Side-chain replacements in a minibinder against a Selenomonas DUF1877 protein

The surface covered by the binder was formed largely by loops, with hydrophobic and aromatic side chains lying beside a strand and a cluster of glutamates. It belonged to a DUF1877 domain-containing protein from Selenomonas, and the binder was a helical miniprotein of 65 residues. All structures and binding effects were evaluated by computation, and none was measured.

Target sequence: MIYGLLKFKGGKIMGMCANYYEISDEQFKEIESSLDVIYDFSERGEVNEADIDKMWDALHFLLTGESAMYRLEDNLLSNMVVGKTALDNKGILIGYTEPTRVKEIAKELDQVNFDDILKKFNMQECKEEELYPNIWDYEEETEEIMEDLTYSFDTLNKLYHSAAEHNHGVLVMID

Starting binder: QYLANAMIYLLFRYKMNMTEEEIEKVFKKYSVEELDEMIKVAIESAKDKEDRKKKLKALGKKLLQ

The predicted pose of the binder on its target:
Amino acid sequence: MIYGLLKFKGGKIMGMCANYYEISDEQFKEIESSLDVIYDFSERGEVNEADIDKMWDALHFLLTGESAMYRLEDNLLSNMVVGKTALDNKGILIGYTEPTRVKEIAKELDQVNFDDILKKFNMQECKEEELYPNIWDYEEETEEIMEDLTYSFDTLNKLYHSAAEHNHGVLVMID
Amino acid sequence: QYLANAMIYLLFRYKMNMTEEEIEKVFKKYSVEELDEMIKVAIESAKDKEDRKKKLKALGKKLLQ
């Protein structure tokens, strides 16, 4: 039964936010044994983390040309946003990227000019692509959305370079 | 394993426009492995993004019959 794990509450819409955690091999082993351990690491400040809120689908689309829901297994920037390997779990999206792949992603990020990519951002195109969270009719929010996309790219860029330097993996959770 | 349950749910909800009730019915009828394969076939056989939309909508109708 998975639909109850991904539900929206009546009266308030529960959005799905993407959170990223730089983790060691030792921490990954603990997380595999109990997924709740990541929340303990985060609460105690034991892992570097990034939060891109609800921007994950639009960011993925800007970087790859596809919605994150069509994840591109061999694409480094798709791996960055949704993880390389999906973990079987309680119905939330959990992706993991091992340290070797993280280094490849960091190297790829050095070749990305996000200012140039952001020039292609178009609210109508996001609507046509049916991107989560379907906010693309609010044209007055365009500048704020672009600022959030820039922040999202920058914080992931920093996280992946940190993880690459430390020979760490990255866990992504979208819930 | 390519499409975790969460990703299949999101695709049903946001790309195939199924209601939560419809999604529950589909997951009662089919295993995750069956759904993953049917979705993969639809996506990989599509000629372009417009054809992909058509193929996924057609799959949705078939799954709900």

Initially, the binder's first helix lay across target Met16, Met69, Tyr70, Leu93 and Tyr132, while its fourth helix met Tyr70 and the acidic loop residues. Each step was made on the best design so far and compared with it.

1. Consider p.Leu11Phe with p.Arg52Glu, which greatly worsened predicted binding. Binder Leu11 and Arg52 had both rested against target Tyr70, and Arg52 had formed a salt bridge with target Glu66. The variant could not be placed reliably. Setting glutamate opposite glutamate plausibly caused repulsion, although the bulkier phenylalanine may also have contributed.

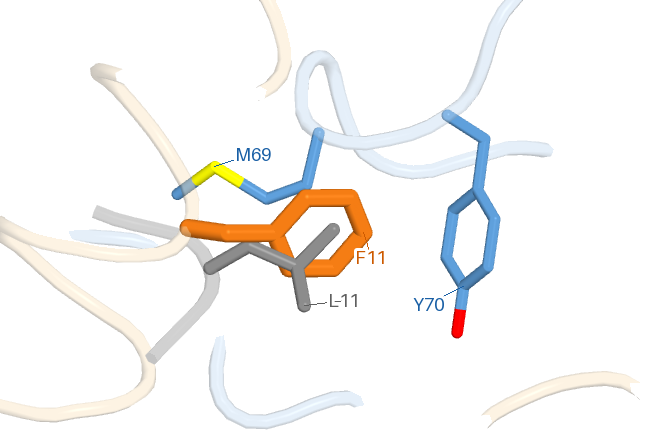
Binder p.Leu11Phe beside target Met69 and Tyr70, with the old side chain gray, the new one orange and target residues blue. These views use one predicted model apiece and draw its polar contacts as dashes; the discussion ignores those that don't recur across predictions.

2. With p.Tyr9Pro and p.Lys15Leu in place, the binder was predicted to roughly match the best design so far, which was retained. Binder Lys15 had hydrogen-bonded to target Ser67 and the backbone of Glu129 and Glu130, and lain against Met69 and Tyr70; leucine only grazed Tyr70 and Glu130. In a shifted pose, however, binder Pro9 met target Ile92 and Leu93, and binder Leu10 reached target Trp56. New hydrophobic contact may have offset the lost hydrogen bonds.

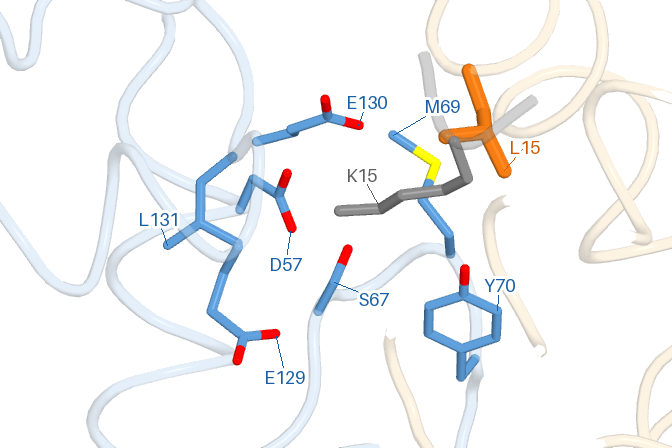
Binder p.Lys15Leu among target Ser67, Met69, Tyr70, Glu129 and Glu130.

3. Within the binder, p.Lys15Asn and p.Phe27Met sharply decreased predicted affinity. No dependable arrangement of the complex emerged. Binder Phe27, in the second helix, had made no consistent target contact, so suspicion fell on the short, uncharged asparagine, which probably could not reach the lysine's partners. An effect of methionine was not excluded.

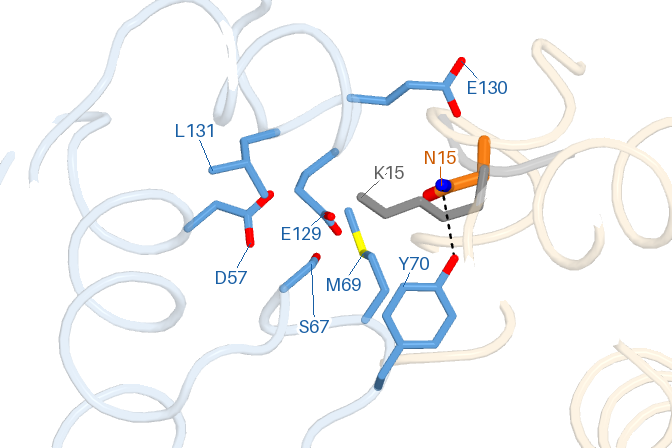
Binder p.Lys15Asn near target Ser67, Glu129 and Glu130.

4. Consider p.Phe27Lys with p.Arg52Tyr, which severely weakened modelled binding. The binder's position was again uncertain. Tyrosine could not reproduce the salt bridge to target Glu66, while a charge replacing binder Phe27 might have disturbed the binder's own core.

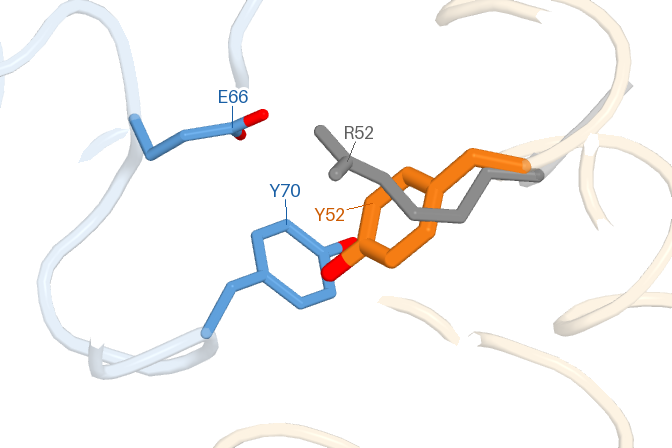
Binder p.Arg52Tyr beside target Glu66 and Tyr70, with the variant laid onto the earlier design's pose.

5. With p.Tyr14Ser and p.Glu24Asn in place, the binder was predicted to underperform the best design so far. The ring of binder Tyr14 had lain against target Met69 and Tyr132, whereas serine only brushed Glu130. The pose shifted, and binder Lys15 lost its hydrogen bond to target Ser67. Binder position 24 made no lasting contact in either form, so removal of the ring was the likelier cause.

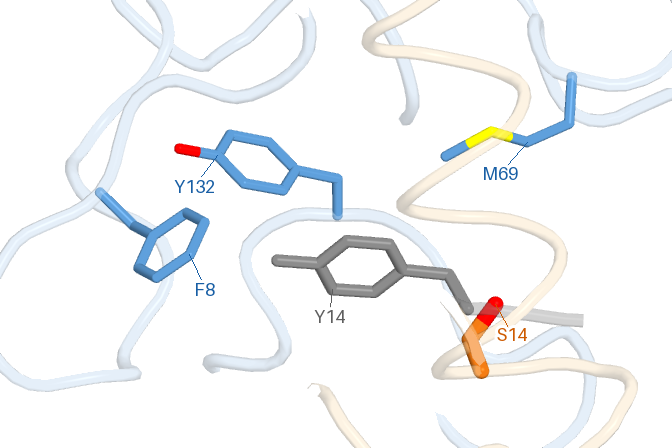
Binder p.Tyr14Ser near target Met69 and Tyr132.

6. Within the binder, p.Asn5Tyr and p.Lys15Trp greatly reduced expected affinity. The variant had no reliable placement to inspect. Binder Asn5 had lacked a regular partner, whereas Lys15 had reached the target's backbone at Glu129 and Glu130. Tryptophan may have been too broad for that site, though the tyrosine also added bulk.

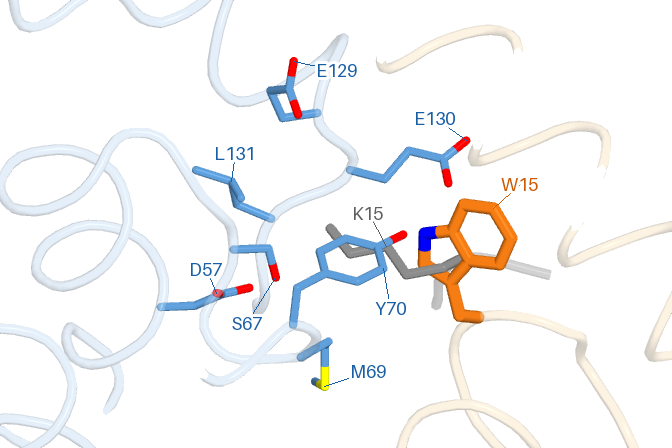
Binder p.Lys15Trp among target Ser67, Tyr70, Glu129 and Glu130.

7. Consider p.Lys49Asn with p.Arg52Val, which made predicted binding far poorer. Binder Lys49 had hydrogen-bonded to the backbone of target Gly65 and paired with Glu129, while binder Arg52 had paired with target Glu66. Withdrawing both charges from the fourth helix probably cost it its hold on this acidic surface, and no trustworthy pose was obtained.

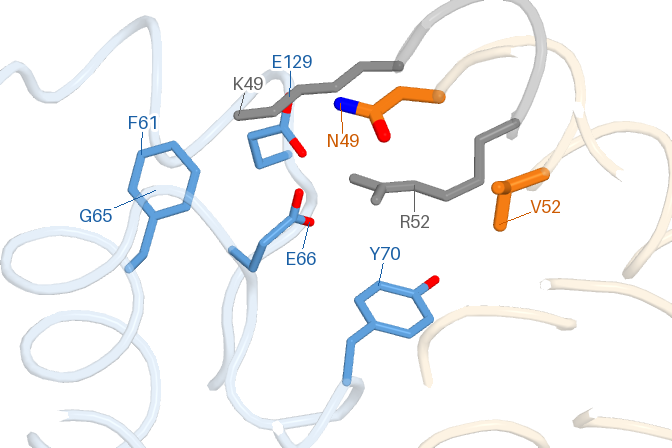
Binder p.Lys49Asn and p.Arg52Val facing target Gly65, Glu66, Tyr70 and Glu129.

8. With p.Gln1Asn and p.Asn5Ser in place, the binder was expected to bind about as well as the best design so far, and neither was kept. Binder position 1 remained in only light contact around target Ala86. Binder Ser5 gained a hydrogen bond to the backbone of target Gly91, but the pose shifted and binder Lys53 lost its bond to the backbone of target Glu128, perhaps an even exchange.

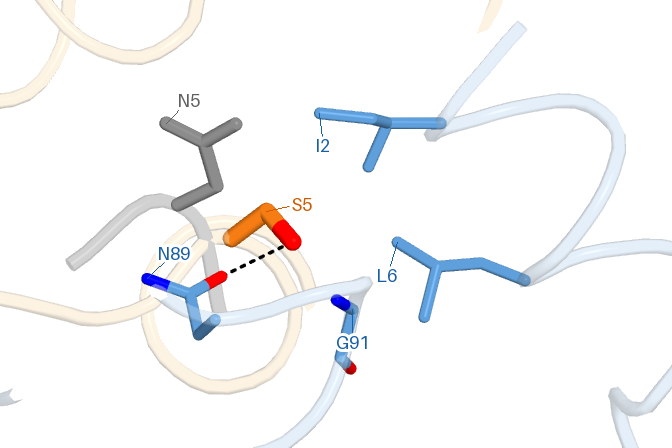
Binder p.Asn5Ser near target Asn89 and Gly91.

9. Within the binder, p.Ala4Pro and p.Leu11Ile increased predicted affinity, and both were carried forward. Binder Ala4 had made no stable contact, but proline settled against target Ala86 and Asp88 and may have stiffened the loop preceding the first helix. At binder position 11, the contact moved from target Tyr70 to Met69, and binder Lys57 gained a salt bridge with target Glu130. The separate contributions remained unresolved.

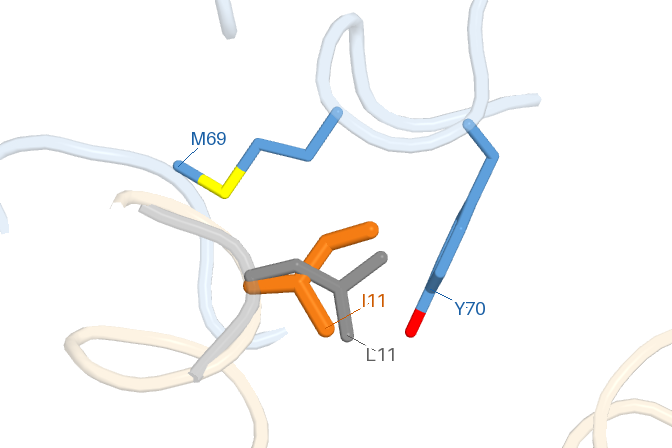
Binder p.Leu11Ile beside target Met69 and Tyr70.

10. Consider p.Tyr14Arg with p.Lys15Phe, which greatly worsened computed binding. The complex could not be modelled with confidence. Together these replacements removed the binder's aromatic contact with target Tyr132 and the amine that bonded to target Ser67 and the neighbouring backbone. A ring and a positive charge were still present, but apparently could not serve in exchanged positions.

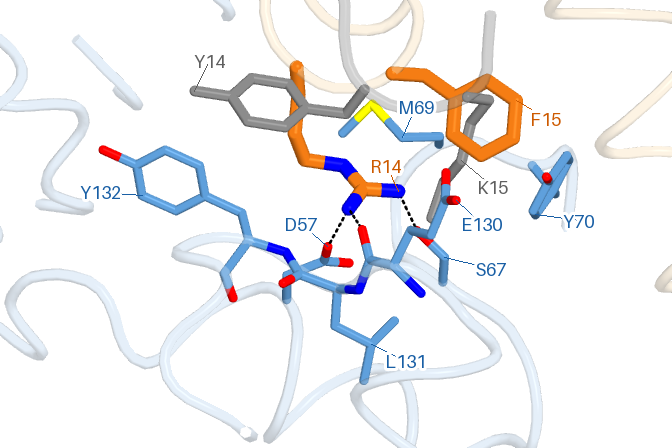
Binder p.Tyr14Arg and p.Lys15Phe near target Ser67, Met69, Glu130 and Tyr132.

11. With p.Ala6Asn and p.Glu20Asp in place, the binder was predicted to outbind the best design so far, and replaced it. Binder Ala6 had simply touched target Ile92 and Leu93. In a shifted pose, asparagine lay against target Met16, Gly91 and Ile92, hydrogen-bonded to the backbone of Leu93 and Ile174, and formed a main-chain bond with Gly91. Its amide, both donor and acceptor, seemed well suited to exposed backbone. Binder position 20 stayed clear of the target, making asparagine the more probable source of the gain.

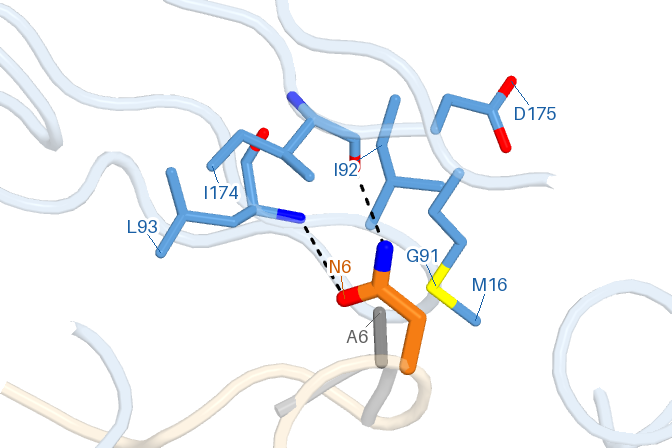
Binder p.Ala6Asn among target Met16, Gly91, Leu93 and Ile174, with the old binder laid onto the new pose.

12. Within the binder, p.Phe27Leu decreased predicted affinity and was discarded. Binder Phe27 had by then come to rest on target Leu5, a contact that leucine did not maintain. The main-chain bond between binder Asn6 and target Gly91 also disappeared, suggesting that the larger ring helped to seat the first helix.

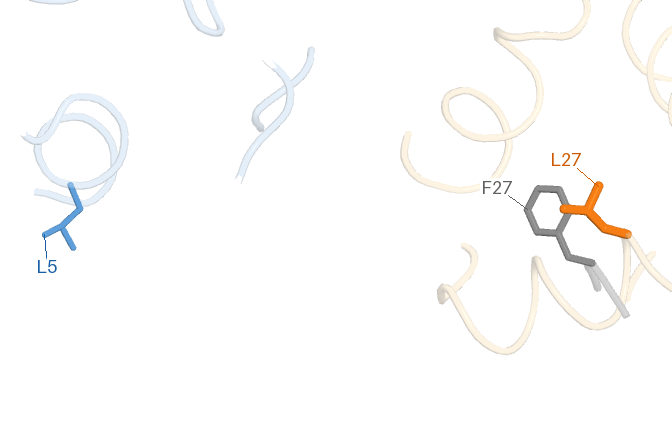
Binder p.Phe27Leu beside target Leu5.

13. Consider p.Gln1Ser with p.Arg52Asp, which markedly worsened predicted binding. Binder Gln1 had hydrogen-bonded to the backbone of target Ala86, and serine bonded to Glu73 instead. Binder Asp52 lost the salt bridge to target Glu66 and scarcely reached Tyr70. A short, like-charged side chain facing Glu66 was the more plausible liability.

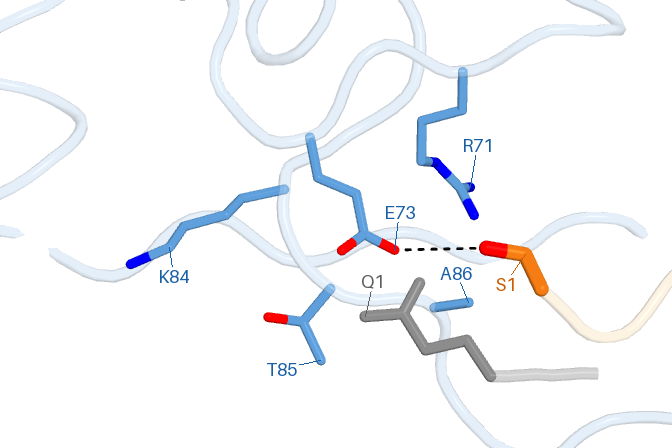
Binder p.Gln1Ser near target Glu73 and Ala86.

14. With p.Asn5Ala in place, the binder was predicted to outbind the best design so far, and the replacement was adopted. Alanine kept the contact with target Gly91 and the main-chain hydrogen bond to Lys90, while exchanging side contacts with Leu5 and Lys90 for one with Ile2. Binder Glu24 also reached target Tyr3. A small, helix-favoring residue probably suited this close approach, where the hydrogen bond needed no side chain.

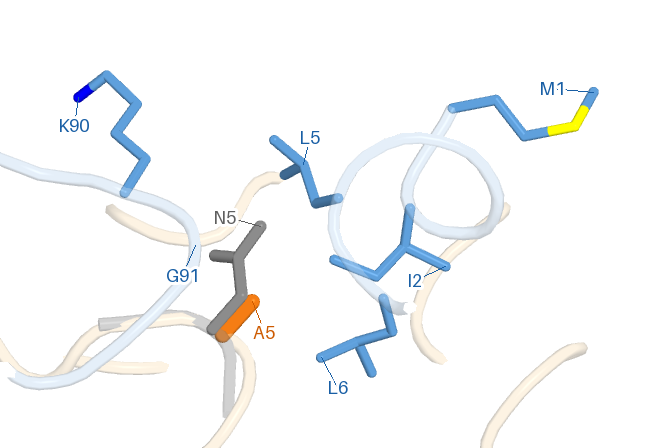
Binder p.Asn5Ala near target Ile2, Leu5, Lys90 and Gly91.

15. Within the binder, p.Glu24Trp did not appreciably alter predicted affinity and was not kept. Tryptophan retained the contact with target Tyr3 and added Phe8, while binder Ala5 lost touch with target Ile2. Additional aromatic contact at this edge thus brought no evident net benefit.

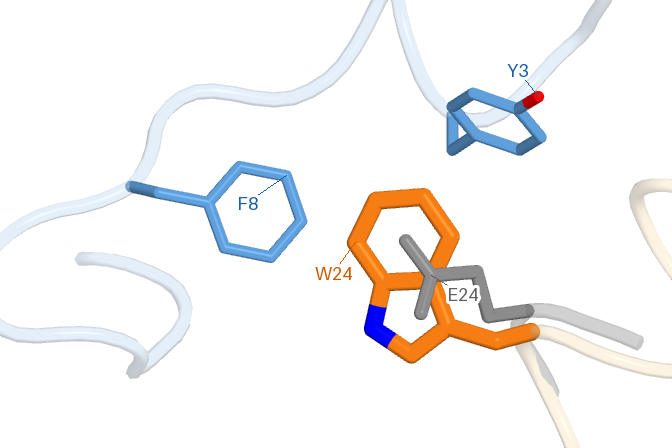
Binder p.Glu24Trp beside target Tyr3 and Phe8.

16. Consider p.Leu10Pro with p.Asn17Tyr, which worsened modelled binding. Binder Leu10 had filled a hydrophobic site among target Met16, Trp56, Met69 and Tyr132; proline reached only Met69, and the pose shifted. Binder Tyr17 turned a glancing contact with target Glu130 into a hydrogen bond. That gain presumably did not repay the lost packing or any strain that proline placed on the helix.

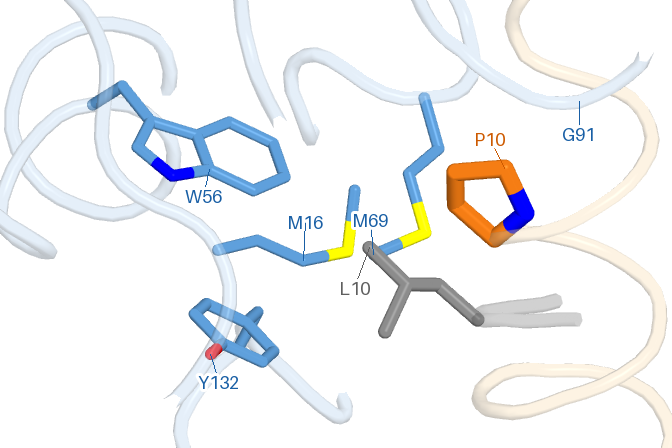
Binder p.Leu10Pro among target Met16, Trp56, Met69 and Tyr132.

17. With p.Ala5Asn and p.Asn6Ala in place, the binder was predicted to fall far below the best design so far. These reversions removed the binder's hydrogen bonds to the backbone of target Lys90, Gly91, Leu93 and Ile174. The pose moved, and binder Pro4 left target Ile92 and Leu93. Since asparagine at position 5 had carried only a moderate penalty before step 14, the result also implicated the loss of Asn6.

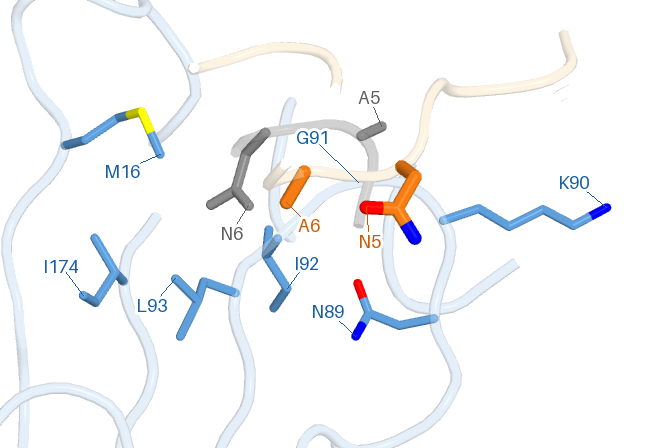
Binder p.Asn6Ala and p.Ala5Asn near target Lys90, Gly91, Leu93 and Ile174.

18. Within the binder, p.Arg52Ala sharply decreased predicted affinity. Alanine reached neither target Glu66 nor Tyr70, and binder Lys15 also lost contact with that tyrosine. This replacement isolated position 52 and showed that no repulsive charge was needed for a large loss. Arginine's combination of reach and positive charge was probably what every alternative had lacked.

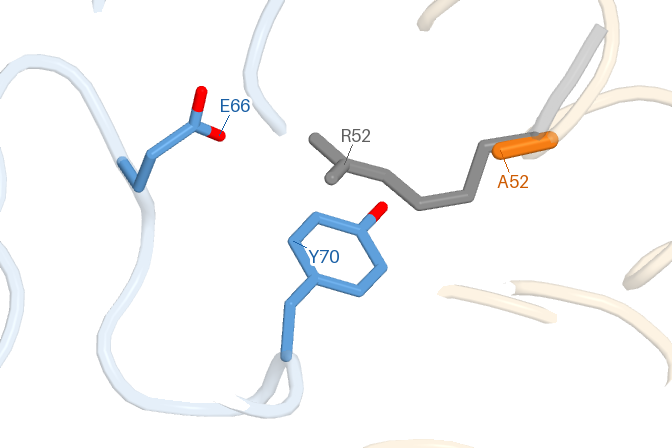
Binder p.Arg52Ala facing target Glu66 and Tyr70.

19. Consider p.Tyr2Leu with p.Tyr9His, which left predicted binding about the same and was not adopted. Binder Leu2 skimmed target Ala86 and Lys90, where tyrosine had made no regular contact. Histidine gave up the contacts of binder Tyr9 with target Ile13 and Met16, while binder Gln1 gained a hydrogen bond to target Glu73. These changes were either minor or mutually compensating.

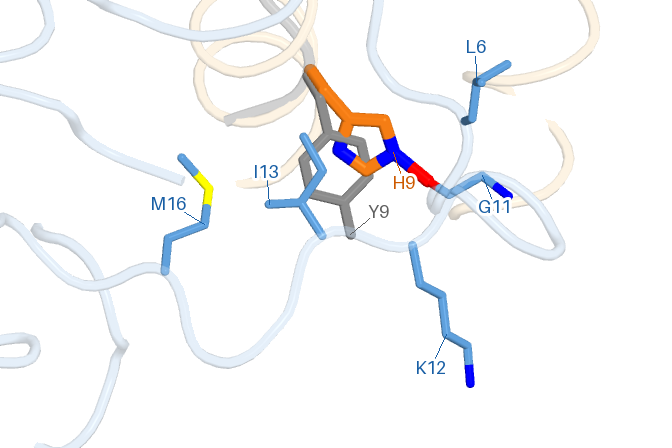
Binder p.Tyr9His near target Ile13 and Met16.

The best design overall came from step 14 and carried p.Ala4Pro, p.Asn5Ala, p.Ala6Asn, p.Leu11Ile and p.Glu20Asp. Its interface was modelled with confidence, and it was predicted to bind far better than the starting design.

Final binder: QYLPANMIYLIFRYKMNMTDEEIEKVFKKYSVEELDEMIKVAIESAKDKEDRKKKLKALGKKLLQ

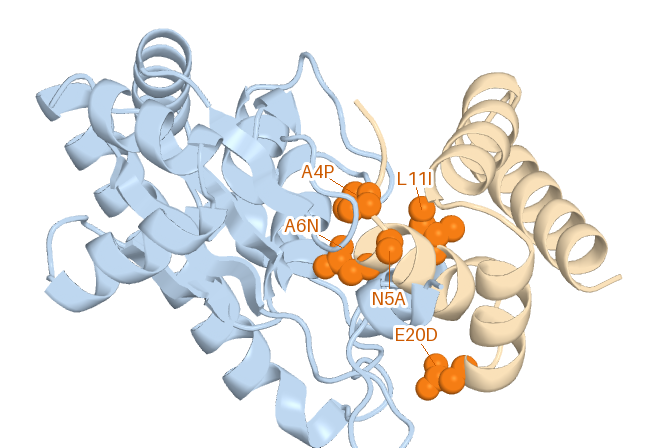
The whole final complex, with the target pale blue, the binder pale orange and side chains differing from the start shown as orange spheres.

Taken together, the predictions favored long, positively charged side chains opposite the target's acidic loops. The clearest case was binder Arg52, against target Glu66 and Tyr70. Binder Lys15 and Lys49 appeared to support it, although neither was replaced alone and leucine at 15 was tolerated alongside Pro9. The hydrophobic patch of target Met16, Trp56, Met69 and Tyr132 seemed best served by aliphatic residues at binder positions 10 and 11 and an aromatic ring at 14. Along target Lys90 to Leu93 and Ile174, the favored binder had proline at 4, a small alanine at 5 and a backbone-bonding asparagine at 6, with phenylalanine at 27 against the target's amino terminus.

The predictions argued against shortening, neutralizing or reversing the charge of binder Arg52, and against trimming Phe27. From paired replacements they also cautioned against asparagine or aromatic residues at binder position 15, removal of the ring at 14 and proline at 10. Enlarging position 24 offered no predicted advantage.